# Fitting a nanobody to an SMc04008-like domain

Let's begin with a lysine. It sits on a helix of our target, an SMc04008-like domain-containing protein from Erythrobacteraceae, and our binder, a 120-residue nanobody, surrounds it with aromatic rings, an amide and a carboxylate. Every structure and binding effect here is computed, and none is measured.

Here is the target: MDTNTDTLDQLPDDVAAAAFRRLVRHLQHRHDAQNIDLMGLSGFCRNCLADWILDAGFEGDKADARELIHGMPQNEWKATRQTPATDEQLARMKESVAKNRVE

And the starting nanobody: QVQLQESGGGLVQAGGSLRLSCAASGSISSIISMGWYRQAPGKQRELVAAIDSDGDTLYANSVKGRFTISRDNAANTVYLQMNSLKPEDTAVYYCNVDARITERYEYSYWGQGTQVTVSS

This is the structural model for those sequences.
Amino acid sequence: MDTNTDTLDQLPDDVAAAAFRRLVRHLQHRHDAQNIDLMGLSGFCRNCLADWILDAGFEGDKADARELIHGMPQNEWKATRQTPATDEQLARMKESVAKNRVE
Amino acid sequence: QVQLQESGGGLVQAGGSLRLSCAASGSISSIISMGWYRQAPGKQRELVAAIDSDGDTLYANSVKGRFTISRDNAANTVYLQMNSLKPEDTAVYYCNVDARITERYEYSYWGQGTQVTVSS
């Protein structure tokens, strides 16, 4: 018996899974969208998505989850896609993460 | 905010040795992994060596047997001992640290780089 369903629970699992895979593939394509900027804008990034699949029961380790979400090994992502963050980007990330005060 | 302080770069003759250091400080809940990357002019940045919190290491094939990565967890410091240096090792070497900034959020930080130049 489910007495606390919010409207997202109405989304069938297969539809949610397909939409999630589309989201991840989009972010893999948009490798120009830096994790630091996603964090500053929305309080989450690709690393958060990797943590969320681990929380949901993904049977790989953290490196496996990060590779799946980024579409390449983490060391390759760092070497070829990540640009060094500016002080402003880091400050924006810290401010944005502070707004993530929900369980 | 996490700050990385790199040191130990410089000019050395082929066959020589250098030891790089990188100390992480600031608002750190924990450090997950530490490593060194390098970038030569006109080339893509590449992994040199990484070490995780359990002490497990990973090396680029081009440096295996010559370079040794180690970490001092009490000092939040990673080291790269570079022996038998070759002119091909000439690059800017960057420290990279994966750190947890809150219990639920982590980010991968870069140092500003230290120049290593190996003359023939």
């Amino acid at each position: 018996m489910d007495t606390n369903t919010d409207t997202l629970d109405q989304l069938p699992d297969d539809v949610a899974a397909a939409a999630f895979r589309r989201l991840v593939r989009h972010l893999q394509h948009r490798h120009d969208a830096q994790n630091i900027d996603l964090m500053g804008l929305s309080g989450f990034c690709r690393n958060c998505l990797a943590d969320w699949i681990l929380d949901a029961g993904f049977e790989g380790d953290k490196a496996d989850a990060r590779e799946l979400i980024h579409g390449m090994p983490q060391n390759e992502w760092k070497a070829t896609r990540q640009t060094p963050a500016t002080d402003e980007q880091l400050a924006r990330m810290k401010e944005s993460v502070a707004k993530n005060r929900v369980e | 905010q996490v700050q990385l302080q790199e040191s130990g770069g410089g000019l050395v003759q082929a066959g020589g040795s250098l030891r790089l250091s990188c100390a992480a400080s600031g608002s750190i809940s924990s450090i997950i992994s530490m490593g060194w990357y390098r970038q030569a002019p006109g080339k893509q940045r590449e992994l040199v060596a990484a070490i995780d919190s359990d002490g497990d290491t990973l090396y680029a094939n081009s440096v295996k047997g010559r370079f040794t990565i180690s970490r001092d967890n009490a000092a939040n410091t990673v080291y790269l001992q570079m022996n038998s240096l070759k002119p091909e090792d000439t690059a800017v070497y960057y420290c990279n640290v994966d750190a947890r900034i809150t219990e639920r959020y982590e980010y991968s930080y870069w140092g500003q780089g230290t120049q290593v130049t190996v003359s023939s």

We number each chain sequentially, without an antibody numbering scheme. Our lysine is target Lys78, met by the binder's Tyr37, Asn96, Asp98 and Trp110. The binder's CDR3 loop also reaches the target's basic pair, Lys62 and Arg66, and a hydrophobic surface including Met39, Leu90 and Met93. Each step builds on the best design so far, which we call the working design.

## Step 1: S108F

With S108F, the predicted interaction is undisturbed. This CDR3 serine makes a backbone hydrogen bond to target Gln82, whereas phenylalanine lies against Asn75, Lys78 and Ala79. The pose shifts, and binder Arg104 gains a salt bridge to target Asp51 while binder Asn96 loses its hydrogen bond to Lys78. The trades seem to cancel, and we keep serine.

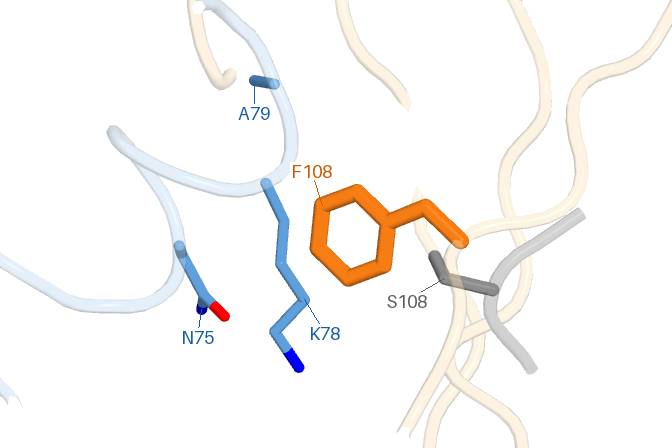
S108F beside target Asn75, Lys78 and Ala79, with the old binder laid onto the new pose, the old side chain gray, the new orange and target residues blue. Only one of the repeated predictions is pictured each time, with dashes for its possible hydrogen bonds; the text counts only contacts that most of the models share.

## Step 2: N96Y

The verdict on N96Y is reduced predicted binding. Asn96, at the base of CDR3, touches and hydrogen-bonds to target Lys78. The variant cannot be placed reliably, so we can only infer that a bulky ring is a poor replacement for that small amide. Asparagine stays.

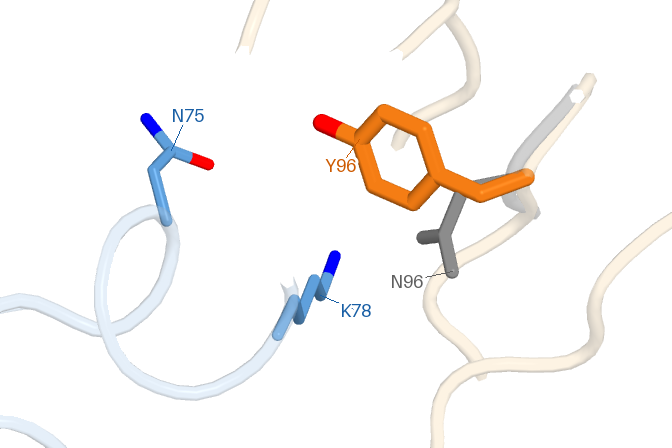
N96Y laid onto the earlier pose, near target Asn75 and Lys78.

## Step 3: E106R, Y107E, S108G

Predicted binding after E106R, Y107E and S108G: sharply reduced. In the working design's CDR3, Glu106 forms salt bridges with target Lys62 and Arg66, Tyr107 covers target Ile36, Ala85, Leu90 and Met93, and Ser108 bonds to target Gln82. No dependable pose remains. Charge reversal, an acid on a greasy surface and a looser backbone could each contribute. We keep none.

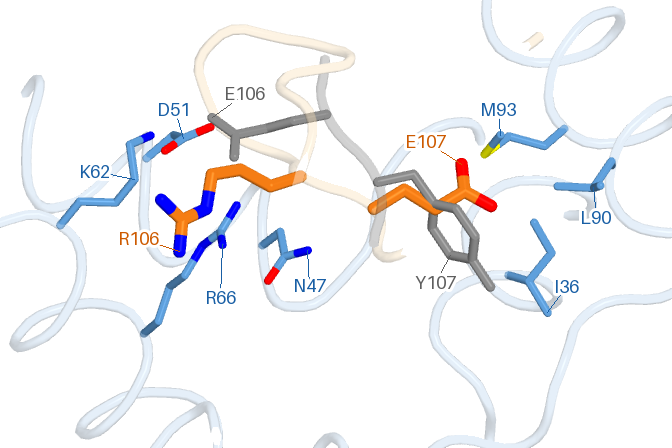
E106R and Y107E laid onto the earlier pose, near target Lys62, Arg66, Leu90 and Met93.

## Step 4: Y109V

Following Y109V, modelled binding is essentially unaltered. This CDR3 tyrosine rests on target Leu90, while valine finds no lasting partner, and the hydrogen bonds around target Gln82 rearrange. The ring looks dispensable, but removing it gains nothing, so it stays.

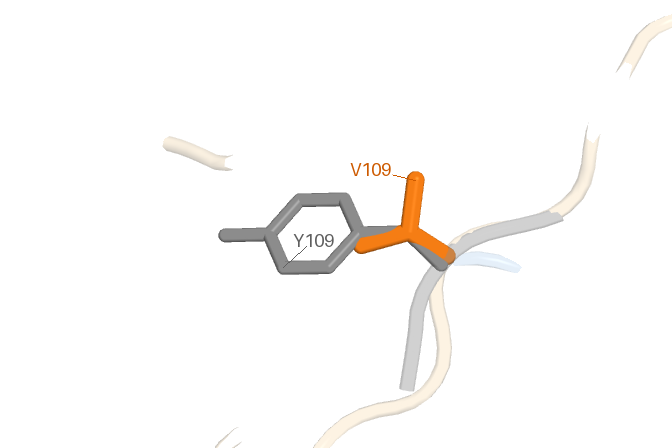
Y109V with the old binder laid onto the new pose and no target residue close enough to draw.

## Step 5: L58N, D98N, Y105V

The variant L58N, D98N, Y105V is predicted to be strongly affinity-lowering. Beforehand, CDR2's Leu58 grazes target Asn75, CDR3's Asp98 pairs with target Lys78, and binder Tyr105 nestles against target Met39, Cys48, Val97 and Asn100. Afterward, the placement is uncertain. Lost charge and lost packing are both plausible causes, and we discard all three substitutions.

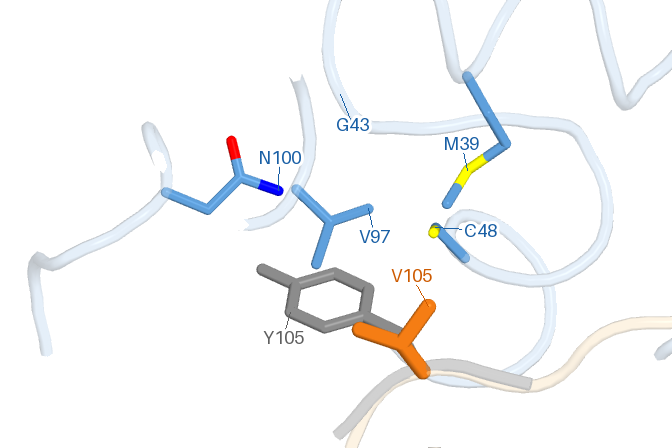
Y105V laid onto the earlier pose, near target Met39, Cys48, Val97 and Asn100.

## Step 6: I32D

Per the model, I32D boosts affinity for the target. Ile32, in CDR1, has no consistent partner, but aspartate forms a salt bridge with target Lys62. That new charge pair apparently outweighs the contact binder Ile101 loses with target Met93. Asp32 joins the working design.

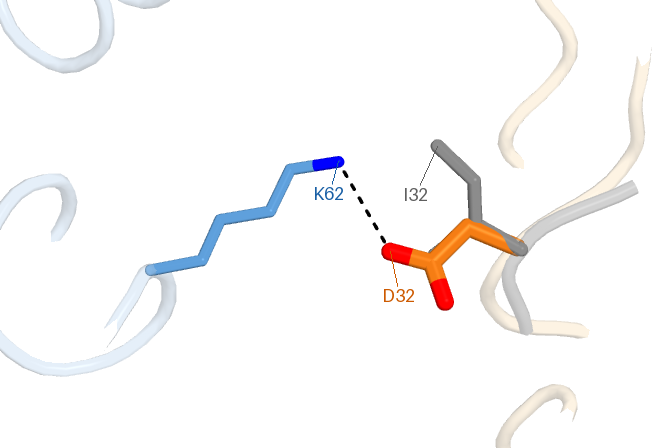
I32D beside target Lys62.

## Step 7: N96E

Due to N96E, the predicted interaction is undermined. You might expect otherwise, since glutamate turns the hydrogen bond to target Lys78 into a salt bridge. But contacts move elsewhere: binder Arg45 leaves target Ala79 for the target backbone, and binder Tyr107 loses its bond to Gln82. Perhaps accommodating the longer side chain costs more than its charge earns. We keep Asn96.

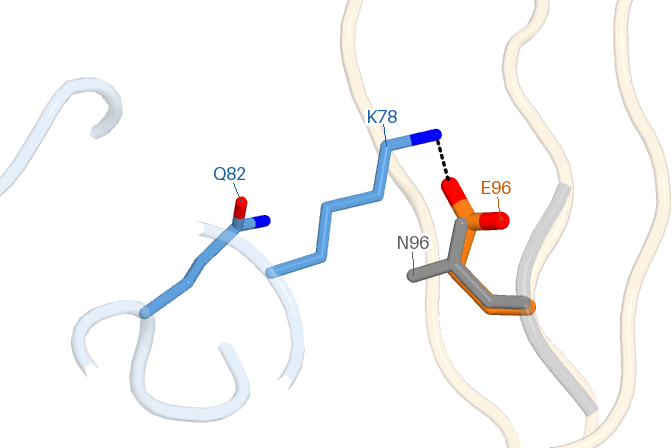
N96E beside target Lys78 and Gln82.

## Step 8: Y107L

The verdict on Y107L is roughly unchanged predicted binding. Leucine holds on to target Ala85 and Leu90 but gives up Ile36, Met93 and Gln82. The pose shifts, breaking binder Asp32's salt bridge and adding a backbone hydrogen bond between binder Arg104 and target Asn47. A smaller hydrophobe seems tolerable, but tyrosine remains.

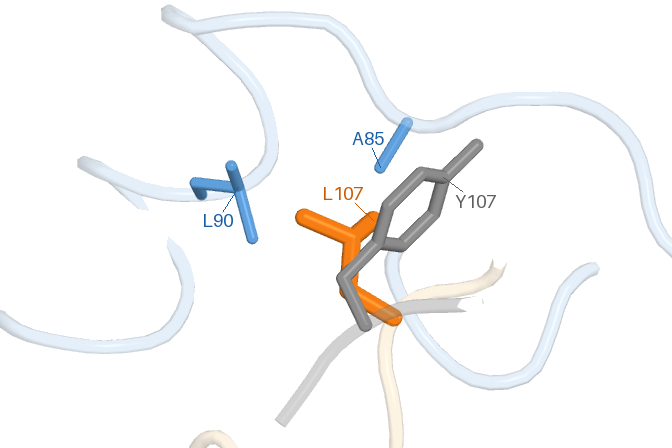
Y107L beside target Ala85 and Leu90, with the old binder laid onto the new pose.

## Step 9: S108K

Predicted binding after S108K: greatly reduced. Serine's backbone bond to target Gln82 gives way to a complex with no trustworthy arrangement. Size alone is an unlikely explanation, because phenylalanine is tolerated. Positive charge near target Lys78 may be the trouble, and we leave this substitution behind.

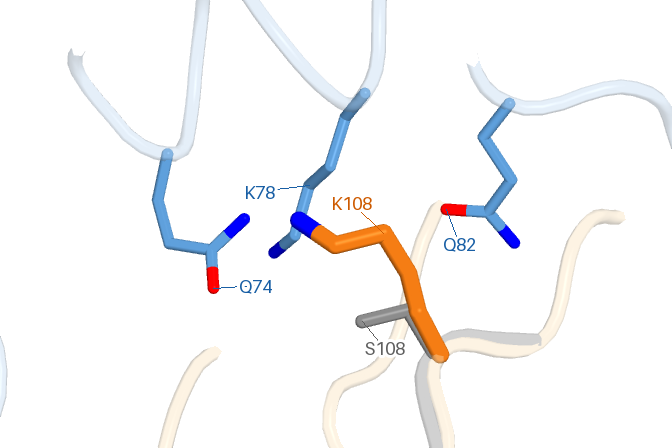
S108K laid onto the earlier pose, near target Gln74, Lys78 and Gln82.

## Step 10: Y105T, Y107L, S108W

Following Y105T, Y107L and S108W, computed binding is reduced. Tryptophan spreads across the target, reaching Arg66, His70, Trp77 and Lys78. Yet threonine only skims target Met39 and Val97, leucine retains just Met93, and binder Asp98 loses its salt bridge to Lys78. The new packing apparently cannot repay those losses, so the working design stands.

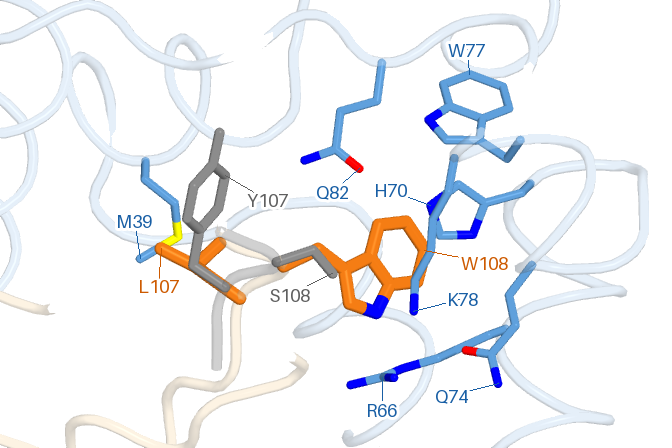
S108W and Y107L with target Met39, Arg66, His70, Trp77 and Lys78.

## Step 11: Y105K

Variant Y105K is predicted to be affinity-preserving. Lysine loses tyrosine's packing and hydrogen bond with target Asn100 but still lies against Met39, Cys48 and Val97. Its long hydrocarbon stem probably stands in for the ring. With no clear gain, we continue with tyrosine.

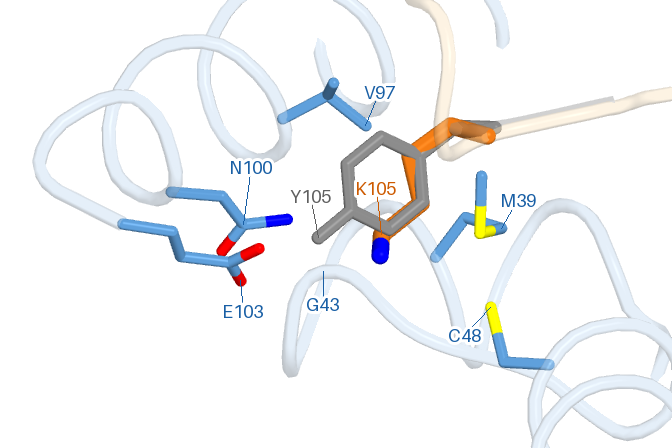
Y105K among target Met39, Cys48, Val97 and Asn100.

## Step 12: S108T

Per the model, S108T lowers affinity. Threonine touches target Lys78 and Gln82, but the backbone hydrogen bond to Gln82 disappears. Phenylalanine loses that bond too, without penalty, perhaps because its shifted pose brings compensation that threonine lacks. Serine stays.

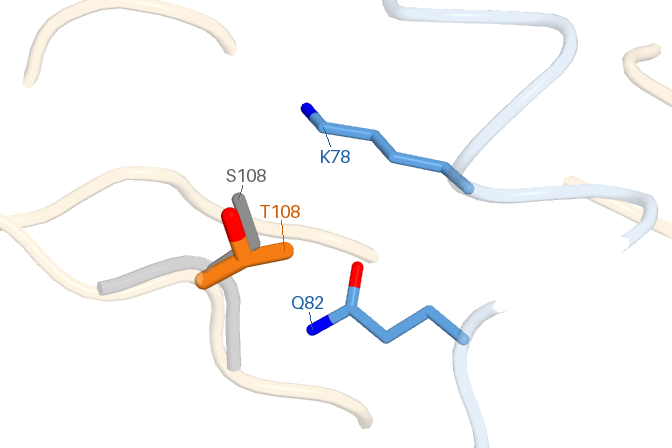
S108T beside target Lys78 and Gln82.

## Step 13: R104I, Y105D, Y107F

Due to R104I, Y105D and Y107F together, the modelled interaction is weakened. In CDR3, Ile104 meets target Asn100 where arginine only brushed Asp51. Binder Asp105 retains just target Val97, and Phe107 lies on target Asn35, Ile36 and Met93 without bonding to Gln82. A short acid on a hydrophobic patch is a reasonable suspect, though it isn't tested alone. None carries forward.

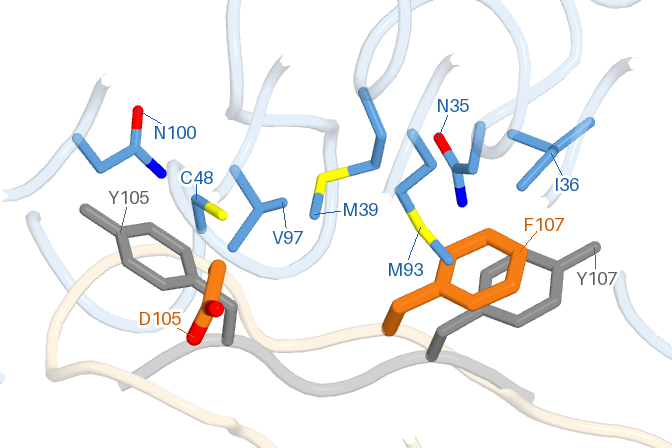
Y107F and Y105D among target Asn35, Ile36, Met39, Met93 and Val97.

## Step 14: L58I, N96I, Y107W

The verdict on L58I, N96I and Y107W is reduced predicted binding. Binder position 58 still hardly reaches target Asn75. Ile96 lets go of target Lys78, and Trp107 settles on target Asn35, Ile36 and Met93, losing the bond to Gln82. Missing polar contacts may explain the decline, and we keep the working design.

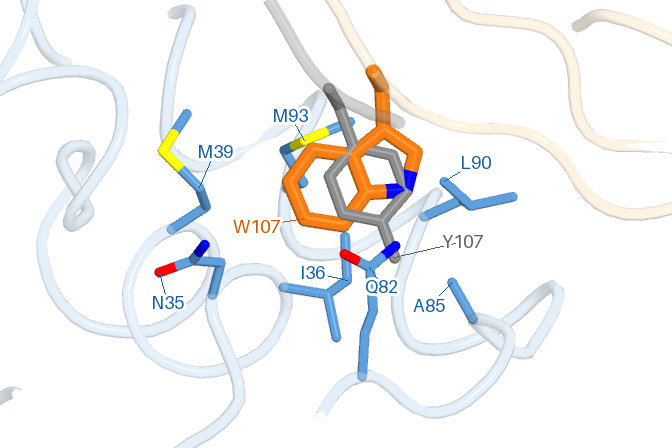
Y107W among target Asn35, Ile36, Gln82 and Met93.

## Step 15: S33D

Predicted binding after S33D: improved. This CDR1 position only brushes target Lys78, before and after, so direct contacts don't explain the gain. Binder Glu106 does acquire a backbone hydrogen bond to target Asn47, and longer-range attraction to the lysine may help. We carry Asp33 forward alongside Asp32.

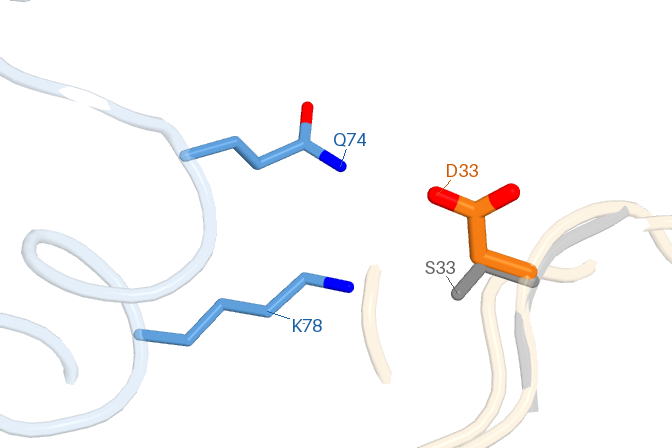
S33D near target Gln74 and Lys78.

## Step 16: D52S, Y107D, S108D

Following D52S, Y107D and S108D, computed binding falls steeply. CDR2's Asp52 has no stable target contact to lose, whereas binder Tyr107 supplies hydrophobic packing and, like Ser108, bonds to target Gln82. The variant has no convincing pose. Burying adjacent acids may be too costly, and we take none of these forward.

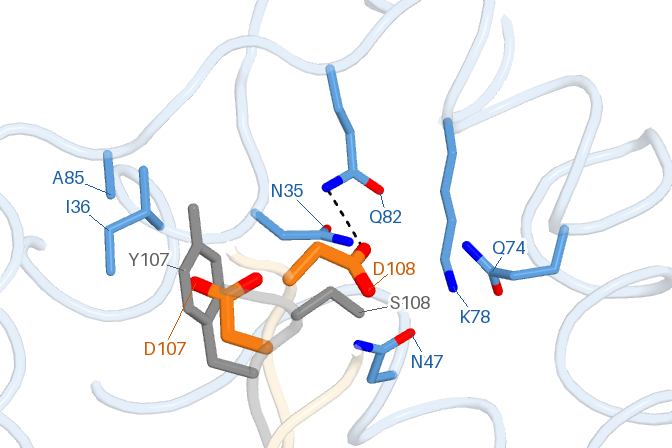
Y107D and S108D laid onto the earlier pose, near target Ile36, Lys78, Gln82 and Ala85.

## Step 17: L58E, Y105I, Y109F

The variant L58E, Y105I, Y109F is predicted to be affinity-enhancing. In CDR2, Glu58 turns a glancing contact with target Asn75 into a hydrogen bond. In CDR3, Ile105 keeps target Met39 and Val97 but drops Cys48, while Phe109 adds target Met93 to Leu90. Binder Ile101 also regains Met93, as Tyr107 releases target Ala85 and Leu90. We cannot divide the credit, and all three substitutions enter the working design.

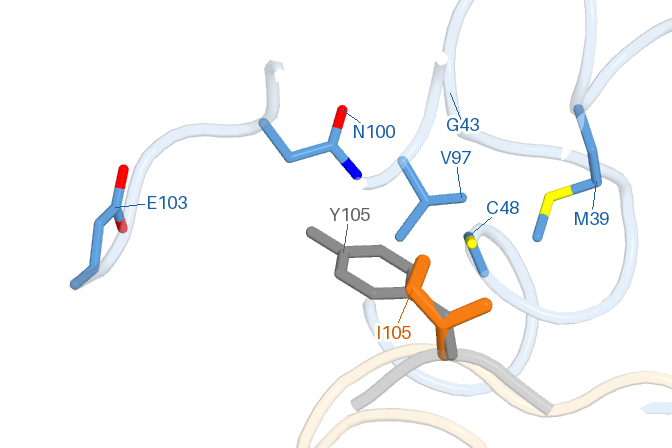
Y105I among target Met39, Cys48 and Val97.

## What this target wants

Our best design carries I32D, S33D, L58E, Y105I and Y109F. It is predicted to bind far better than the start, with a confidently modelled interface.

Here is its sequence: QVQLQESGGGLVQAGGSLRLSCAASGSISSIDDMGWYRQAPGKQRELVAAIDSDGDTEYANSVKGRFTISRDNAANTVYLQMNSLKPEDTAVYYCNVDARITERIEYSFWGQGTQVTVSS

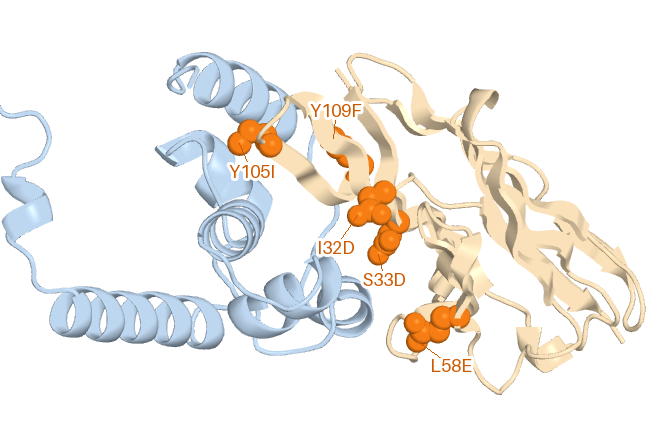
The whole final complex, with the target pale blue, the binder pale orange and side chains that differ from the start as orange spheres.

So what do the predictions favor? First, acids facing the target's basic residues: binder Asp32, Asp98 and Glu106 pair with the Lys62, Arg66 and Lys78 group, with Asp33 nearby. Around target Lys78, they favor the binder's small Asn96 amide, accompanied by framework Tyr37 and Trp110. Binder Glu58 offers target Asn75 a hydrogen bond, though its separate value is untested.

Second, they favor nonpolar surface at binder positions 105, 107 and 109, against target Ile36, Met39, Leu90, Met93 and Val97. None of these positions, taken singly, appears to require an aromatic ring.

Finally, they argue against replacing the binder's Asn96, and against lysine or threonine at 108, where serine serves well. Less certainly, because the substitutions come in groups, they discourage acids at 105 or 107 and removing the acids at 98 or 106. In these models, negative charge belongs near the target's basic residues and away from its hydrophobic surface.